An arginine on CHCHD7, a small human protein, meets the heavy-chain CDR3 of this antibody Fv, with a tyrosine on the neighbouring target loop close by. Every structure and binding effect described here is a computational prediction, not a measurement.

Target sequence: MPSVTQRLRDPDINPCLSESDASTRCLDENNYDRERCSTYFLRYKNCRRFWNSIVMQRRKNGVKPFMPTAAERDEILRAVGNMPY

Starting binder: VH: EVQLVESGAEVKKPGSSVKVSCKASGGTFSDYAISWVRQAPGQGPEWMGLIIPIFKTAKYAPKFQGRVTITADDFAGTVYMELSSLRSEDTAMYYCAREDWAKYYYMDVWGKGTTVTVSS VL: QSVLTQPPSVSAAPGQKVTISCSGSSSNIGNNYVSWYQQLPGTAPKLLIYDNNKRPSGIPDRFSGSKSGTSATLGITGLQTGDEANYYCGTWDRSLSGGVVFGGGTKLTVL

Modelled complex:
Amino acid sequence: MPSVTQRLRDPDINPCLSESDASTRCLDENNYDRERCSTYFLRYKNCRRFWNSIVMQRRKNGVKPFMPTAAERDEILRAVGNMPY
Amino acid sequence: EVQLVESGAEVKKPGSSVKVSCKASGGTFSDYAISWVRQAPGQGPEWMGLIIPIFKTAKYAPKFQGRVTITADDFAGTVYMELSSLRSEDTAMYYCAREDWAKYYYMDVWGKGTTVTVSS
Amino acid sequence: QSVLTQPPSVSAAPGQKVTISCSGSSSNIGNNYVSWYQQLPGTAPKLLIYDNNKRPSGIPDRFSGSKSGTSATLGITGLQTGDEANYYCGTWDRSLSGGVVFGGGTKLTVL
């Protein structure tokens, strides 16, 4: 089994990896002044909210894996049209 | 209701280290930051630092920089605080406290606390 | 001493009102949100007020908060003997290193 760190960096497991990296970078660059990073946090939260809703739908329908792979997520985002986060 | 539980009380000698754990009984840390706050007898709370487990990033208060390390084990759902080079002044009640990582700093759930006693 | 200054003690009779002040600076209270915590004897602190004046679920409306300039105030009306506790203000301080700061606490006695 890959380590916890490797799984968190795996794009098939973590749909919001770039958003979390951007949020971390903002915190580090701004001495943890959260107010200066609110836009990045919102994008991360919207990303998580969106993919969590897809996971819930797939769980209800028995579609596995419940978290879509990176390739499946690209297709889903293309079908939505506008970036939902 | 969510409860935070710190590991048990510890008695330590000066110059040693202590590692305290914090675990949520009814939830996860995925949406939260965890702060560590200590309180010496008869004094007010003193913030030591925090971790945002989902971002794997920690911030330390200047007073403790270099002596404190805060880490998270997402698999175990546990946050750890390690304080090194202990002195008698480090004798205190140690709390973990939960906060929303994206909002202004306020701690909505506190652990019961654990005592660390440093004596020669 | 503490970055945030609170009176060491206040007292009032049951049913009365009390206010507890918290004085800071532009690097903390002046530009950041204030929270208040109640610590009953022998227990952990408990959140009473966040974002200057908001109450979390389960906190009765006889607890209130306000902020003006670099000062914050906790108000408690209809005092009960169960309100005897230490009360702490807290906020973010934006000075060089950044971090959470607390007041030294106010002991409330209900006589």

Numbering is sequential along each chain. Binder residues carry VH or VL, and all others are the target's. The parent sequence is the best design so far.

## Trial 1

Q: Rate VH A102S, VH Y104W and VL S97Y together: helpful, harmful or neutral?

A: Neutral, by prediction, so the parent sequence stays. VH S102 keeps alanine's contact with F41 and adds a hydrogen bond to K45. VH W104 lies against E35, which tyrosine only grazes, and VL Y97 preserves a backbone bond to N31. The added contacts bring no net gain.

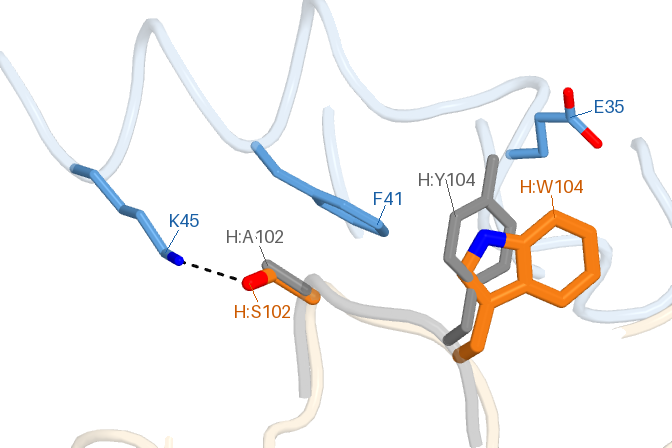
VH A102S and VH Y104W appear with E35, F41 and K45, with old side chains gray, new ones orange and target residues blue. Here and below, any dashes link polar atoms that lie close in one sampled model; only those that persist from model to model count as bonds in the text.

## Trial 2

Q: With VH L50M, is predicted binding tightened or loosened?

A: Loosened, by the look of it, so leucine stays. Both side chains touch Y32, but VH D100 and VH W101 lose their backbone bonds to R34, and VH I54 leaves Y44. These losses may outweigh new contacts with D33 and E35.

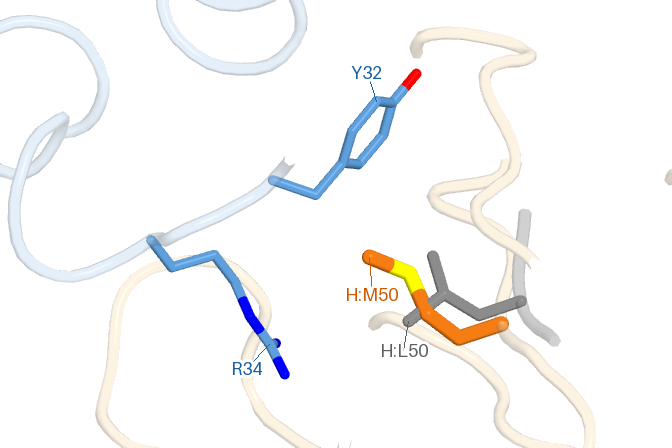
VH L50M is shown with Y32 and R34.

## Trial 3

Q: Given VH E99D and VL G98A, would the binder hold on more firmly?

A: No, far less firmly in the model, and the pair is dropped. In the parent sequence, VH E99 forms a salt bridge with R34 and VL G98 grazes N31. The variant has no reliable placement, so contacts cannot assign blame.

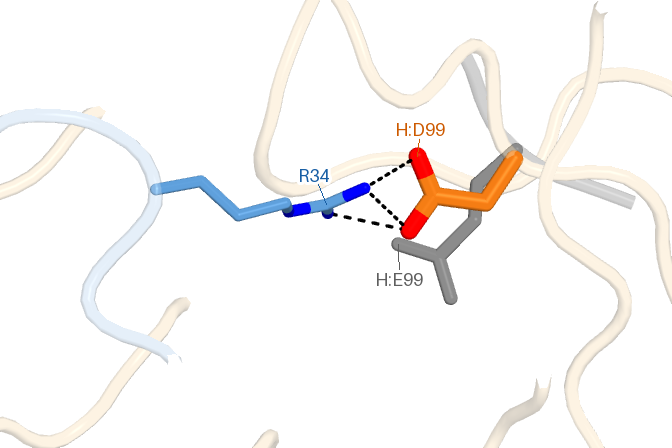
VH E99D is shown with R34.

## Trial 4

Q: Is VH E99D with VH A102S better, worse or the same as the parent sequence?

A: Better, as computed, and both swaps carry forward. The shorter aspartate keeps the salt bridge to R34, while serine stays against F41 and offers its hydroxyl to K45. Both plausibly suit these positively charged partners, though neither earns the credit alone.

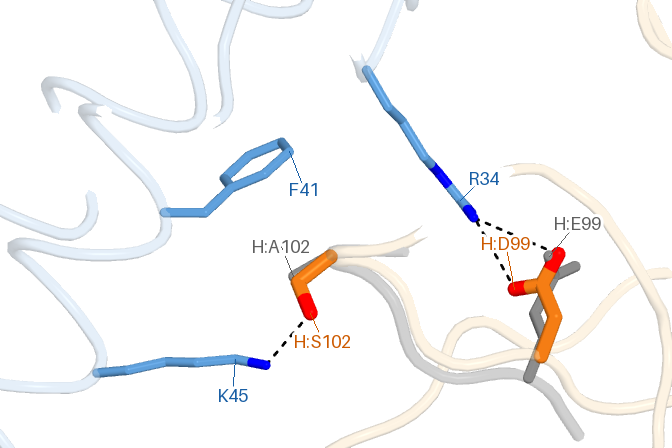
VH A102S and VH E99D are shown with R34, F41 and K45.

## Trial 5

Q: Does the VH Y104W variant retain less predicted affinity than the parent sequence?

A: Yes, it retains less, so tyrosine stays. Either ring touches and hydrogen-bonds to E35, but with tryptophan, VL R94 loses its salt bridge to E35 and VH T57 leaves T24. The larger ring may unsettle the surrounding fit.

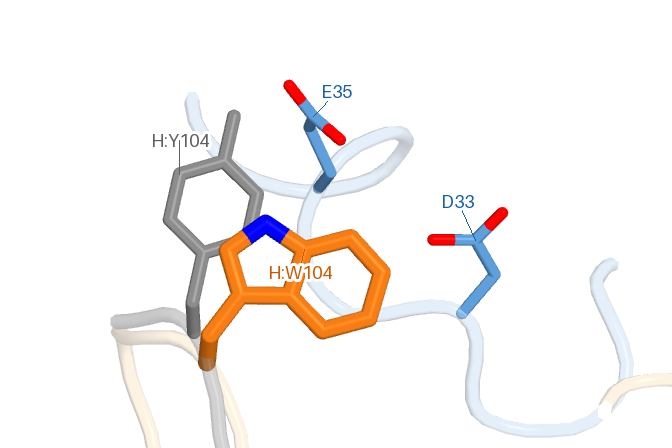
VH Y104W is shown with D33 and E35.

## Trial 6

Q: Rate VH I52V with VH Y105D: helps, hurts or neutral?

A: It hurts predicted binding badly and is dropped. VH I52 only brushes L27 and Y32, whereas VH Y105 rests against R34 and hydrogen-bonds to it and to the Y32 backbone. The variant cannot be placed reliably. Trading that ring for a short acid is a plausible cause, but the swaps are not separated.

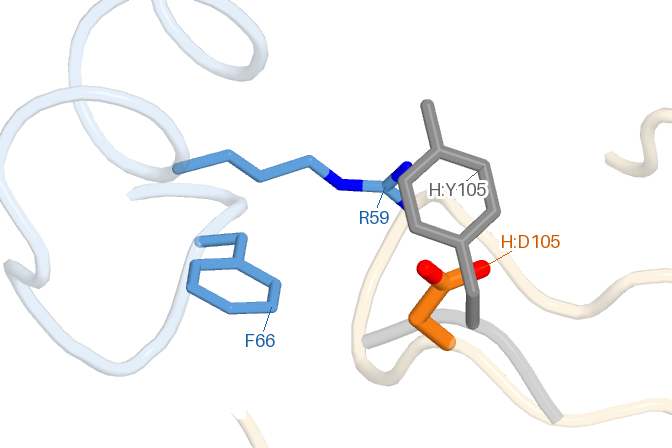
VH Y105D is shown with R59 and F66, with the old binder laid onto the new pose.

## Trial 7

Q: With VH M107F, VL S97Y and VL G98A, is modelled binding tightened or loosened?

A: Slightly tightened, and all three carry forward. Neither residue at VH 107 steadily touches the target, VL Y97 gives up serine's backbone bond to N31, and VL A98 grazes N31 as glycine does. These contacts do not explain the gain. VH D99 and VL A98 now coexist, so their poor showing in trial 3 seems to depend on context.

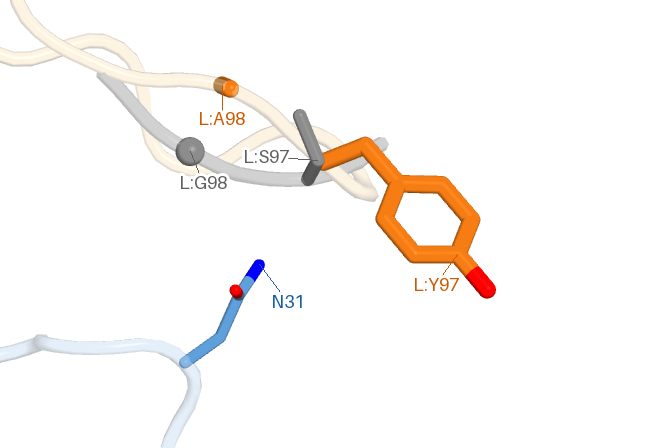
VL S97Y and VL G98A are shown with target N31.

## Trial 8

Q: Would VH T57K and VL N31S make the binder hold on more firmly?

A: No, about as firmly as before by prediction, so the parent sequence stands. Lysine keeps the T24 contact and trades threonine's hydrogen bond to Y32 for a salt bridge with D28. VL S31 just reaches E35. VH L50 and VH A58 lose contacts with Y32, perhaps cancelling the gains.

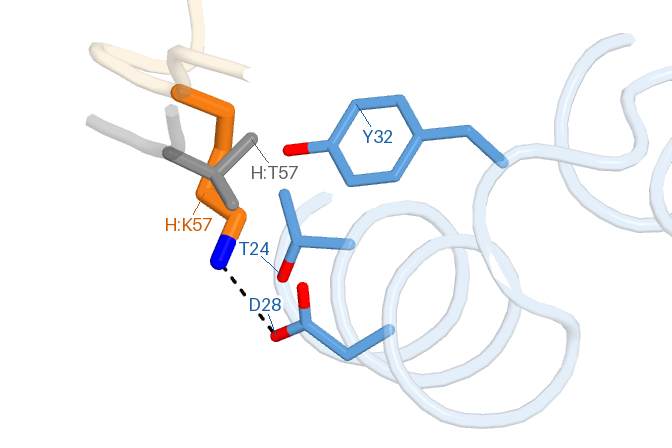
VH T57K is shown with T24, D28 and Y32.

## Trial 9

Q: Is the VH A33W variant better, worse or the same as the parent sequence?

A: Far worse in the model, so alanine stays. Alanine scarcely reaches R34, while tryptophan presses against L27, Y32 and R34. VH L50 loses Y32, and VH T57 loses both T24 and Y32, suggesting that the bulky ring pushes CDR-H2 off its usual partners.

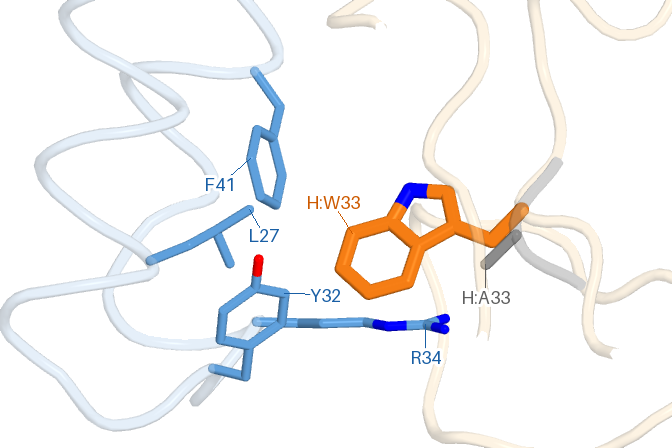
VH A33W is shown with L27, Y32, R34 and F41.

## Trial 10

Q: Does a variant with VH K56G, VH T57K, VH K103E and VL S35N retain less predicted affinity?

A: No, it holds more, and all four carry forward. VH K57 lies against T24 and Y32 and gains a salt bridge with D28, while VH G56 largely gives up L8. VH E103 keeps the backbone bond to R34, and VL 35 still has no steady contact. Glycine's flexibility may help the neighbouring lysine settle, but no swap is isolated.

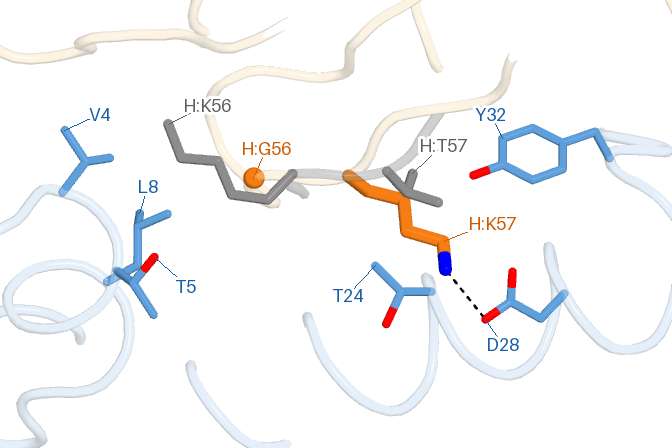
VH T57K and VH K56G are shown with V4, L8, T24, D28 and Y32.

## Trial 11

Q: Rate VH L50M with VH E103K: helps, hurts or neutral?

A: Neutral, as computed, so neither is kept. Methionine rests on Y32, which leucine now only grazes. VH 103 keeps its bond to R34 with either charge, probably because that bond runs through the backbone.

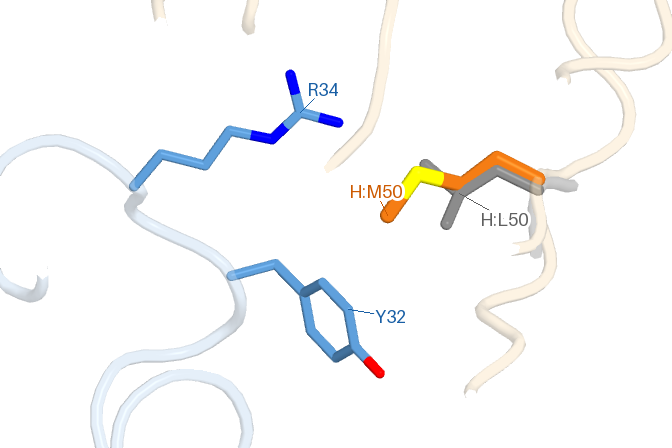
VH L50M is shown with Y32 and R34.

## Trial 12

Q: With VH P62Q, is predicted binding tightened or loosened?

A: Seemingly neither, so proline stays. Neither residue makes steady target contact from this framework position, which may explain the indifference.

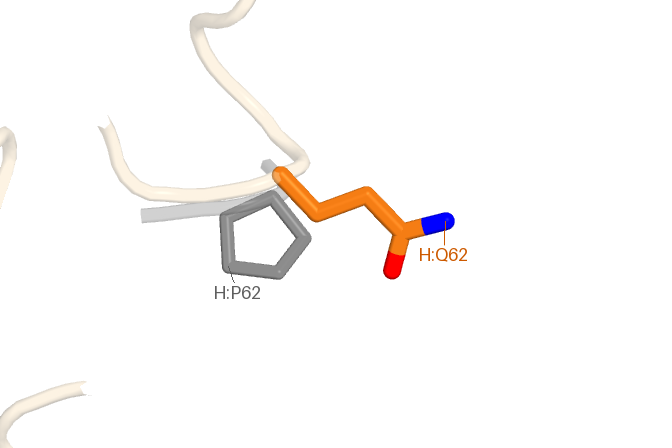
VH P62Q is shown, with no target residue close enough to draw.

## Trial 13

Q: Given VH Y105E, would the binder hold on more firmly?

A: No, slightly less firmly in the model, so tyrosine stays. Glutamate still touches R34 but loses tyrosine's hydrogen bonds to it and to Y32. New contacts, including a salt bridge from VH E103 to K45, may soften the loss. An acid here is therefore not always as costly as trial 6 might suggest.

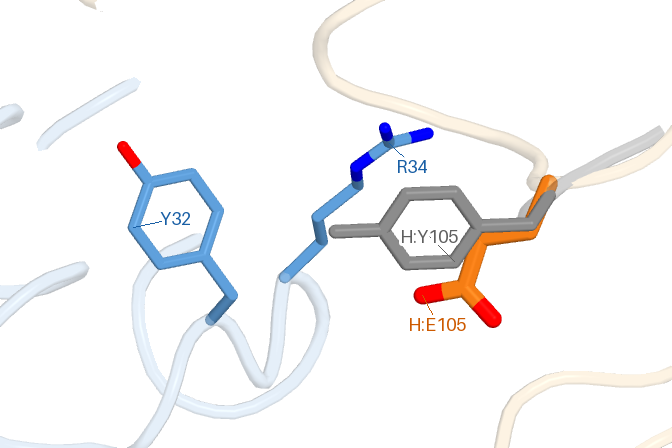
VH Y105E is shown with Y32 and R34.

## Trial 14

Q: Is VH L50M alone better, worse or the same as the current parent sequence?

A: The same, by prediction, so leucine stays. Methionine again makes fuller contact with Y32, while VH D73 leaves V4. The penalty in trial 2 apparently depends on the surrounding sequence, and comparison with trial 11 suggests that charge at VH 103 matters little.

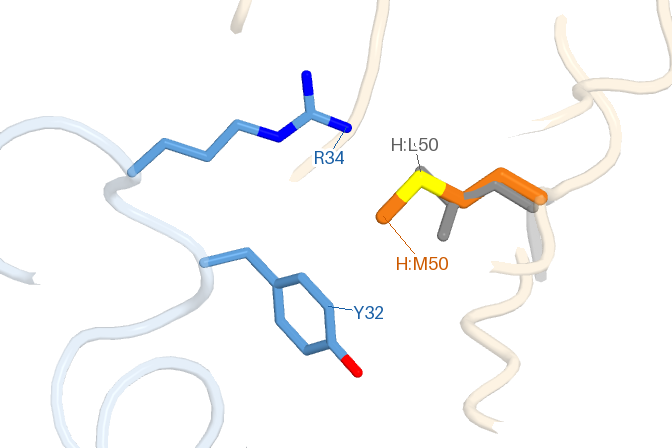
VH L50M is shown with Y32 and R34.

## Trial 15

Q: Does the VH D31S variant retain less predicted affinity?

A: No, it retains about the same, so aspartate stays. Neither side chain steadily touches the target, and new contacts elsewhere with I13 and N31 bring no evident benefit.

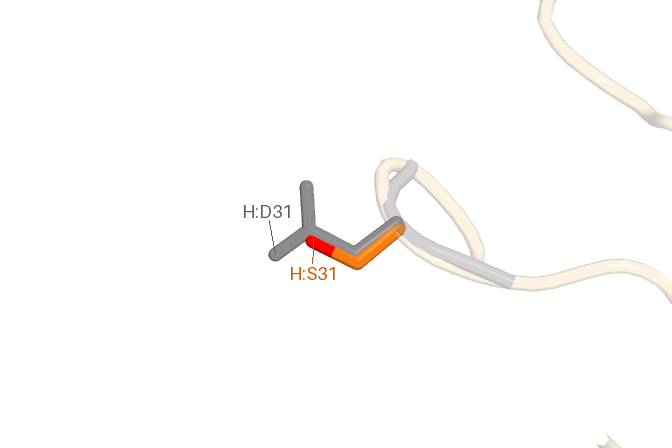
VH D31S is shown, with no target residue close enough to draw.

## What the target wants

The best design comes from trial 10 and is predicted to bind far better than the start. It carries VH K56G, T57K, E99D, A102S, K103E and M107F in the heavy chain, and VL S35N, S97Y and G98A in the light.

Final binder: VH: EVQLVESGAEVKKPGSSVKVSCKASGGTFSDYAISWVRQAPGQGPEWMGLIIPIFGKAKYAPKFQGRVTITADDFAGTVYMELSSLRSEDTAMYYCARDDWSEYYYFDVWGKGTTVTVSS VL: QSVLTQPPSVSAAPGQKVTISCSGSSSNIGNNYVNWYQQLPGTAPKLLIYDNNKRPSGIPDRFSGSKSGTSATLGITGLQTGDEANYYCGTWDRSLYAGVVFGGGTKLTVL

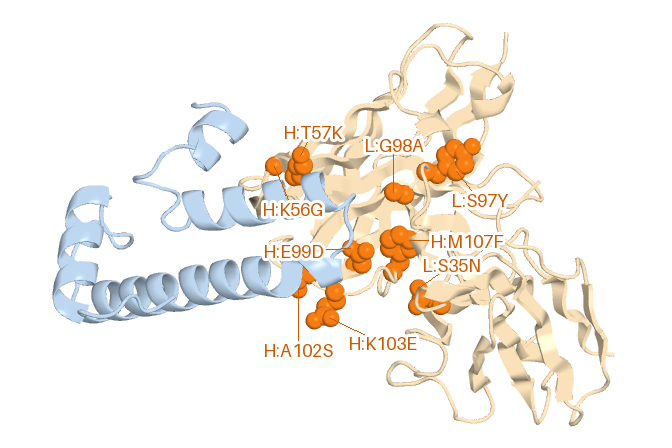
The final complex shows the target in pale blue, the binder in pale orange and changed side chains as orange spheres.

The predictions favor surrounding R34 with an acid at VH 99, tyrosine at VH 105 and backbone bonds from CDR-H3. Aromatic VH F55 and VH W101, with aliphatic VH I54, cover the helical surface around Y44, while VH K59 and VL W92 rest on Y32, though no trial varies these five.

Around that core, the favored design matches polar partners: lysine at VH 57 for D28, serine at VH 102 for K45, tyrosine at VH 104 for E35, aspartate at VH 73 for R7, and arginine at VL 94 for D33 and E35. The predictions disfavor tryptophan at VH 33 or VH 104 and acids at VH 105, and show no gain from methionine at VH 50. Added contacts seem to offer little when they displace existing ones.